# Fitting a helical minibinder to a β-sheet surface

A β-sheet face that mixes small, uncharged side chains with arginines and acids poses a double problem: a binder must cover the nonpolar surface while finding partners for the charges around it. The target here, a DUF3168 domain-containing protein from *Shimia thalassica*, presents such a face to a 66-residue minibinder.

Target sequence: MADGYQDALWLAARDALLADDALAELVGARTYDTPPQSVVFPYVRLGRMEFESDDTDGTLGAIVDFAIVVHTEPPQHGPDNSRIQHAIYKVLHRADERWHPDGYEMTSLEFLTSSTTRDGDRGRRVGRMAFQAKLQPNET

Starting binder: HPPSFEELPERHRRRFRALAERVAGDPRLGGITEEDLVRERPKYGLLIEAALDDDDLDAAEEILRQ

Computed backbone of the complex, before any changes:
């Protein structure tokens, strides 16, 4: 049951990220569920994803929290992490106004917060962005 | 409804406890408990857990300090 909500949401989000021209200029098609062993920087991947039923009002709704992770090298070798995060924010924040996962109505998609941290001592950065989606199954 | 600290998997409880103990001596962060971390989960907890899934305790600590 949880897999249906999570899979539909991720596929829709991934497709939206891949289709966005501004993000494509920054990371190309390098948006992954699982990055390849010899990954090229910069790239975007799915992080942690959590499903919770929304039982506060007795509906069949679901809350899905997920992280989007951005990996960059130093700015002299490409776009910085914050610029990629901004492009991702524009694609995903309130995307319920623009698209819905197949089989579900998305009643909200909200950016919650982000943090950018160092990855080693050679200037690499990891940006982690938290989002929350609320979904209901379509009636058919 | 968010899970309580006791409802988390054991690996997460150990990491949150270790993280809380690591920052306990910090003047700005002293007194943060395992339950405080879980209570803030919708905001920072997901990012801390994402960093822990990556085995990046340094990132988890840095996120907690924000």
């Amino acid at each position: 049951m949880a897999d249906g909500y999570q899979d539909a949401l991720w596929l829709a989000a991934r497709d939206a990220l891949l289709a966005d021209d501004a993000l494509a200029e920054l990371v190309g098609a390098r948006t992954y569920d699982t990055p390849p062993q010899s990954v090229v920087f910069p790239y975007v991947r799915l992080g942690r994803m959590e499903f919770e039923s929304d039982d506060t009002d007795g509906t069949l709704g679901a809350i899905v929290d997920f992280a989007i992770v951005v990996h960059t090298e130093p700015p002299q070798h490409g776009p910085d992490n914050s610029r990629i995060q901004h492009a991702i924010y524009k694609v995903l924040h309130r995307a319920d106004e623009r698209w819905h996962p197949d089989g579900y109505e998305m009643t909200s998609l909200e950016f919650l917060t982000s943090s950018t941290t160092r990855d080693g001592d050679r200037g690499r950065r990891v940006g982690r962005m938290a989002f929350q989606a609320k979904l209901q199954p379509n009636e058919t | 409804h968010p899970p309580s600290f006791e409802e988390l998997p054991e690996r997460h409880r150990r990491r949150f406890r270790a993280l809380a103990e690591r920052v306990a001596g910090d003047p700005r962060l002293g007194g943060i408990t395992e339950e405080d971390l879980v209570r803030e989960r919708p905001k920072y907890g997901l990012l801390i857990e994402a960093a822990l899934d990556d085995d990046d305790l340094d990132a988890a600590e840095e996120i907690l300090r924000q």

At the start, binder helix 3 lays L46 and L47 against the strands around target A67 and A130. Binder E49 and D53 form salt bridges with target R48, and D54 with target R45 and R128. Helix 4 rests on target S115 and T117.

All structures are predicted, and every binding outcome is inferred from them, with nothing measured. Each candidate is made from the current lead and compared with it.

## 1. E40L and L46F

What happens when binder E40, a loop residue with no lasting target contact, becomes leucine, and L46 becomes phenylalanine? L46 lies against target R48, D65, F66, A67 and A130.

The pair is predicted to improve binding and becomes the current lead. F46 touches the same residues, L40 makes no lasting contact, and binder Q66 loses its hydrogen bond to target S115. The larger ring may fill the space over the alanines better, though neither substitution is tested alone.

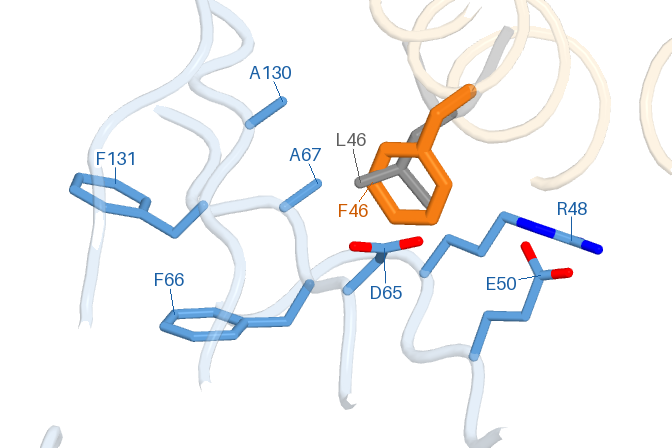
L46F among target R48, D65, F66, A67 and A130, with the old side chain gray, the new one orange and target residues blue. Only one of the repeated predictions is pictured each time, with dashes for its possible hydrogen bonds; the description keeps to bonds found in a majority of the models.

## 2. G45K

Binder G45, in helix 3, has no regular partner on the target. What does lysine do here?

The substitution is computed to be favorable and is carried forward. K45 has no regular partner either, but binder A50 now meets target R48, and the Q66 hydrogen bond returns. Lysine favors helices more than glycine does, so it may steady the main binding helix.

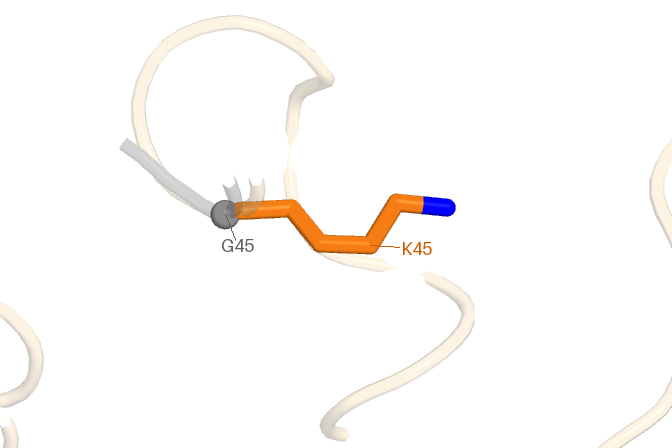
G45K, with no target residue near enough to draw.

## 3. K43S and F46L

In helix 3, K43 rests on target L112 and T113, while F46 covers the patch around target A67 and A130 and now reaches E50. How do serine and leucine fare in their places?

Together they are predicted to impair binding severely, and the current lead stays. S43 keeps only L112. L46 retains the ring's neighbors, but binder A50 and D53 stop packing against target R48. Smaller side chains probably loosen the fit, and either could be responsible.

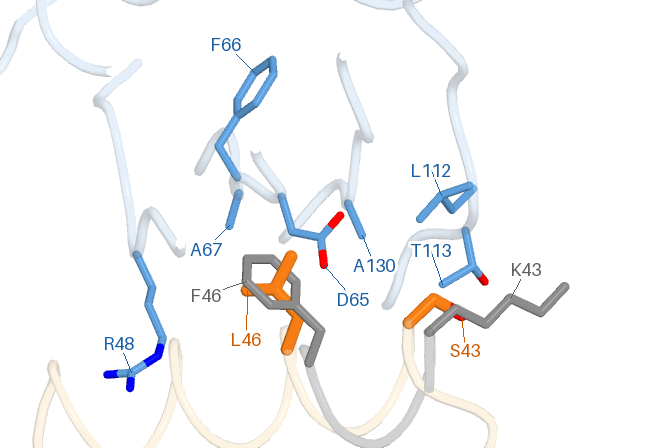
F46L and K43S beside target R48, A67, L112, T113 and A130.

## 4. Y44H and I63L

What follows from histidine at binder Y44, which touches target T113 from helix 3, and leucine at I63, which touches target S115 from helix 4?

This candidate is computed to be strongly unfavorable and is dropped. H44 only grazes T113. L63 still meets S115, but Q66 loses its hydrogen bond there. New salt bridges, from binder R11 to target E52 and binder R15 to target E50, do not compensate. Poorer packing along the T113–S115 strand is a plausible cause.

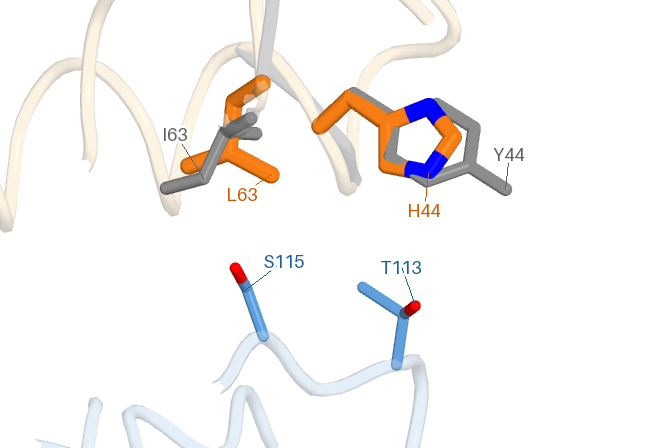
Y44H and I63L with target T113 and S115.

## 5. F46L and D54S

Binder F46 covers the alanine patch, and D54, farther along helix 3, pairs with target R45 and R128. What if they become leucine and serine?

The combination is predicted to impair binding greatly and is not kept. L46 loses target E50, S54 offers just a hydrogen bond to R45, and binder A50 and D53 lose their packing on target R48. Neutral serine probably suits the arginines less than aspartate does, but its cost cannot be separated from that of removing the ring.

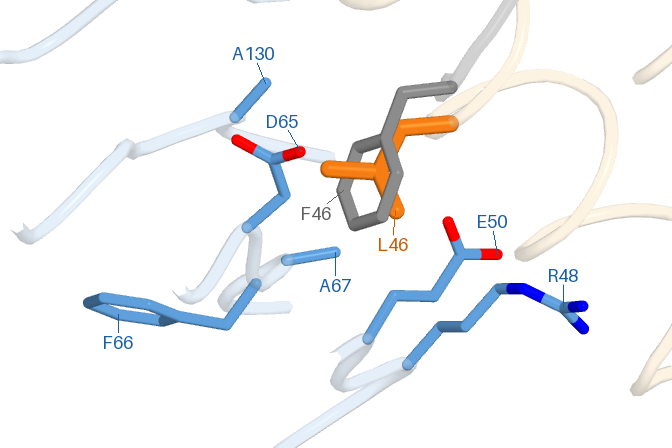
F46L against target R48, E50, D65, F66, A67 and A130.

## 6. K43L and Q66E

How does the binder respond to leucine at K43, which lies on target L112 and T113, plus glutamate at its terminal Q66, which hydrogen-bonds to target S115?

The result is computed to be highly unfavorable, so both are discarded. E66 keeps the hydrogen bond, but L43 loses T113 and binder A50 leaves target R48, although binder R15 gains salt bridges to target E50 and D65. Leucine, like serine, may lack the reach needed at position 43; the added charge at 66 could also contribute.

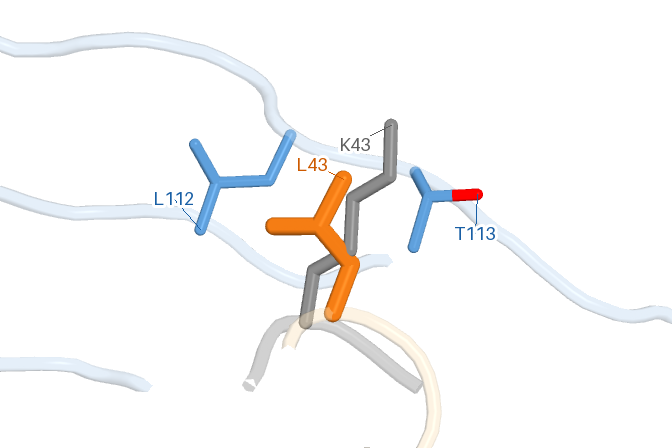
K43L next to target L112 and T113.

## 7. H12Q

Binder H12, in helix 1, only brushes target R48. What is the effect of glutamine?

Predicted binding is essentially unchanged, and the current lead keeps histidine. Q12 brushes R48 just as lightly, suggesting that either polar side chain serves at this edge of the interface.

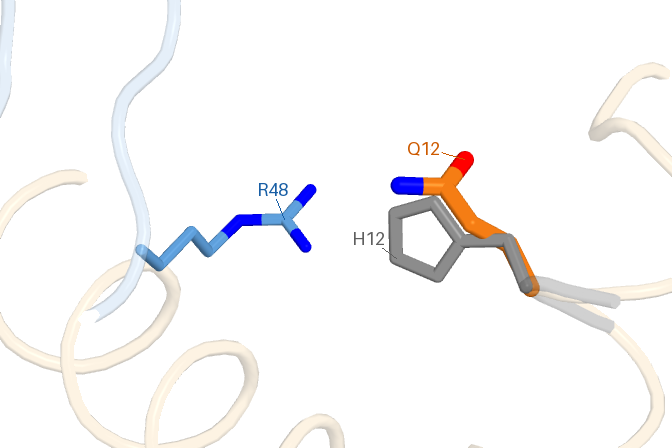
H12Q near target R48.

## 8. Y44M and D56E

What comes of methionine at binder Y44, which sits against target T113, together with glutamate at loop residue D56, which pairs with target R128?

These substitutions are predicted to impair binding sharply and are set aside. E56 preserves the salt bridge, but M44 hardly reaches T113. Binder F46 loses target E50, A50 loses R48, and binder R22 approaches the like-charged R48. Methionine and histidine both weaken the T113 contact, hinting that tyrosine's broad ring matters, though each comes with a second substitution.

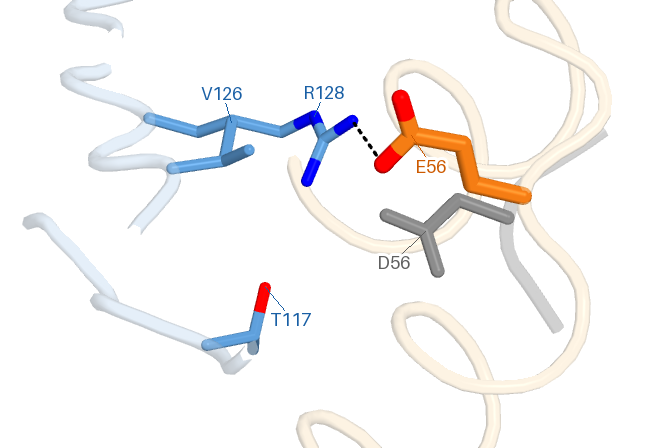
D56E with target T117, V126 and R128.

## 9. R15Q

In the current lead, R15 of helix 1 makes no persistent target contact. How does neutral glutamine compare?

Glutamine is predicted to improve binding, and this candidate becomes the current lead. Q15 makes no persistent contact, while binder F46 loses target E50 and binder A50 loses target R48. The contacts do not explain the gain. One possibility is reduced repulsion within the arginine-rich helix 1.

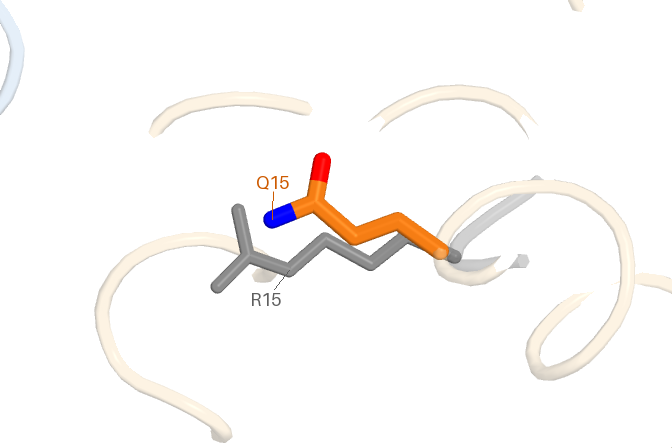
R15Q, with no target residue within drawing range.

## 10. H12Q

With Q15 now nearby, what does glutamine do at binder H12, which still skims target R48?

The substitution is computed to be about neutral and is not adopted. Q12 makes the same glancing contact, so the choice between these side chains seems to matter little with either neighbor.

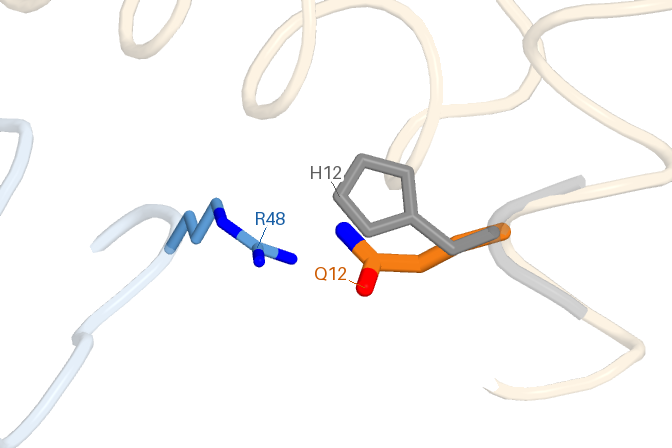
H12Q alongside target R48.

## 11. K43Q and D53E

Binder K43 spans target L112 and T113, and D53 both packs against and pairs with target R48. What happens with glutamine and glutamate at these helix 3 positions?

Binding is predicted to stay about level, and the current lead stands. Both new residues preserve those contacts. Unless the effects cancel, position 43 appears to need a long side chain, unbranched near the backbone, more than a positive charge, and position 53 accepts either acid.

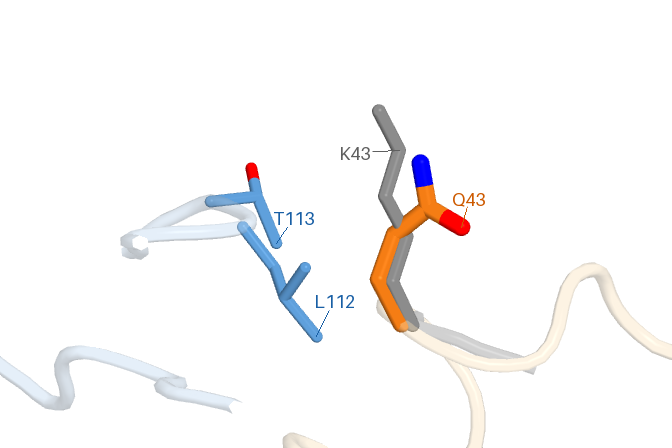
K43Q beside target L112 and T113.

## 12. H1R and L57Y

Neither the binder's terminal H1 nor L57 in helix 4 holds a stable target contact in the current lead. What do arginine and tyrosine do there?

They are computed to be very unfavorable and are left out. Neither new residue engages the target. Binder R11 and F46 gain contacts with target E52 and E50, respectively, while binder R22 nears target R48. That repulsion might contribute, but the contacts give no clear explanation.

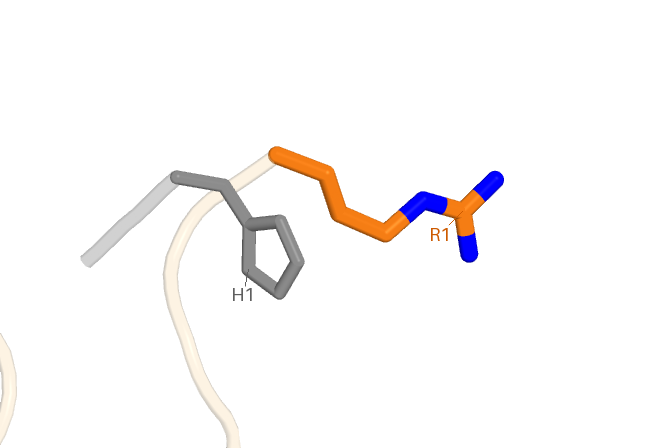
H1R, with the old binder overlaid on the new pose and no target residue close enough to show.

## 13. R28E

What is the effect of reversing the charge at binder R28, a loop residue without a consistent target partner?

The reversal is predicted to make little difference to binding, and R28 stays. E28 finds no partner either, so this position probably faces solvent, where either charge is tolerated.

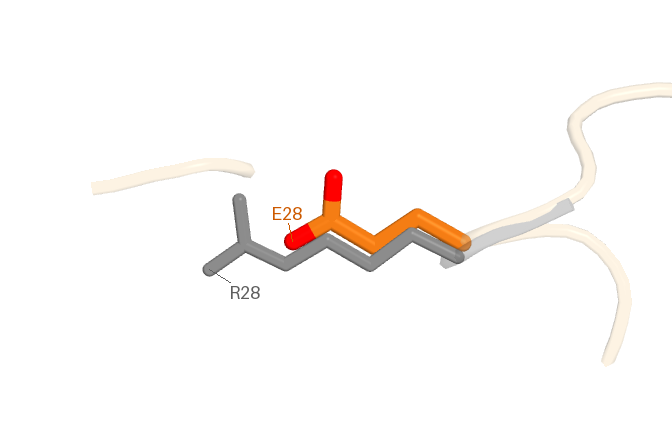
R28E, with no target residue nearby to draw.

## 14. L57Y

Binder L57 has no sustained contact with the target. How does tyrosine fare there on its own?

Alone, it is predicted to impair binding severely and is rejected. Y57 does not engage the target, and the only gain is packing of binder D56 on target R128, which does not explain the loss. The bulkier ring may disturb how helix 4 sits within the binder. L57Y could therefore account for candidate 12 without any effect of H1R.

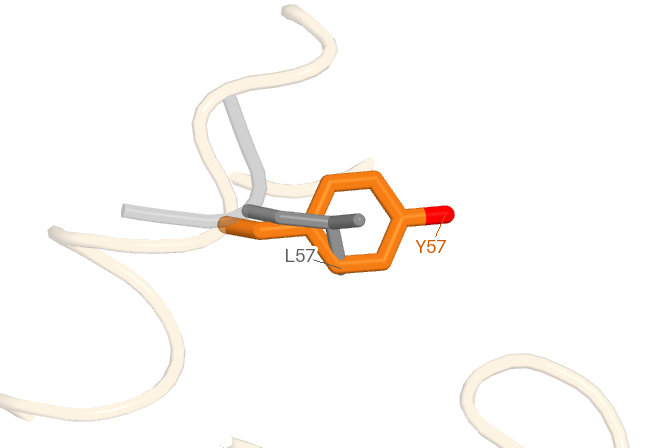
L57Y, too far from the target for any of its residues to appear.

## 15. V38A

What happens when binder V38, in helix 2 and without a lasting target contact, shrinks to alanine?

The change is computed to be strongly unfavorable, so valine remains. A38 also stays off the target. Binder R11 gains a salt bridge to target E52, and Q66 loses its hydrogen bond to target S115. These distant shifts suggest that valine supports the internal packing that positions the helices.

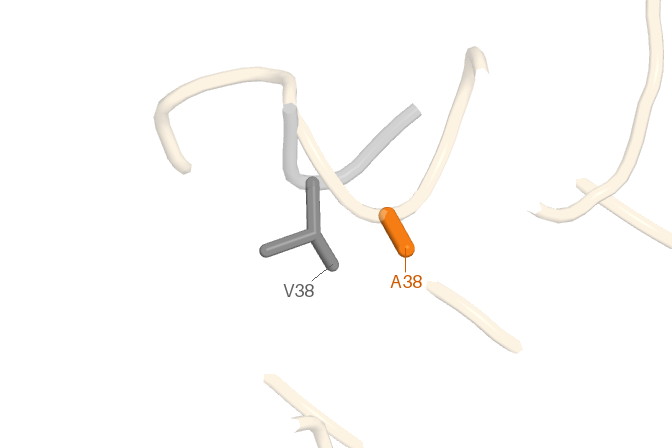
V38A, with the old binder superimposed on the new pose and no target residue in range.

## 16. H12Q and V38A

Binder H12 grazes target R48, while V38 stays off the target. What do glutamine and alanine do together?

The pair is predicted to impair binding greatly and is not retained. Neither residue holds a target contact. Binder R11 packs and pairs with target E52, and binder R22 comes near the like charge of target R48. Given the separate results for each substitution, V38A is the likely cause.

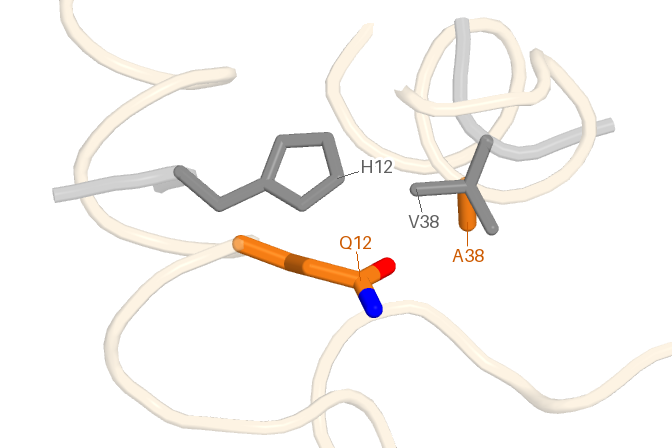
H12Q and V38A, with the old binder laid over the new pose and no target residue near enough to draw.

## What this target wants from a binder

The best design is candidate 9, which carries E40L, L46F, G45K and R15Q. Together these are predicted to improve binding greatly over the start.

Final binder: HPPSFEELPERHRRQFRALAERVAGDPRLGGITEEDLVRLRPKYKFLIEAALDDDDLDAAEEILRQ

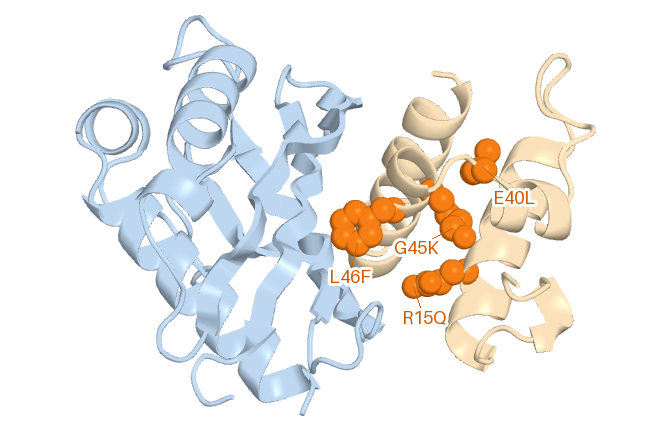
The final complex, with the target pale blue, the binder pale orange and side chains that differ from the start as orange spheres.

The predictions favor a nonpolar center on helix 3, with F46 over target A67 and A130 and L47 against target T113, S114, S115, R128 and A130. Beside it, they favor tyrosine at 44 and lysine or glutamine at 43, covering target L112 and T113 between them. The preferences at 43, 44 and 46 all rest on paired substitutions.

Around that center, the modelled interface meets target arginines with binder acids: E49 and D53 for R48, D54 for R45 and R128, and D56 for R128. Binder A59 and E62 rest on target T117, with E62 also hydrogen-bonding to the backbone of target R118, while binder I63 and Q66 engage target S115.

Away from the interface, the predictions favor lysine over glycine at 45, glutamine over arginine at 15, and keeping V38 and L57. They argue clearly against alanine at 38 and tyrosine at 57, and more tentatively against shortening side chains at the center or removing the acid at 54. Extra salt bridges from helix 1 are a poor guide, since they appear only in candidates with much weaker predicted binding.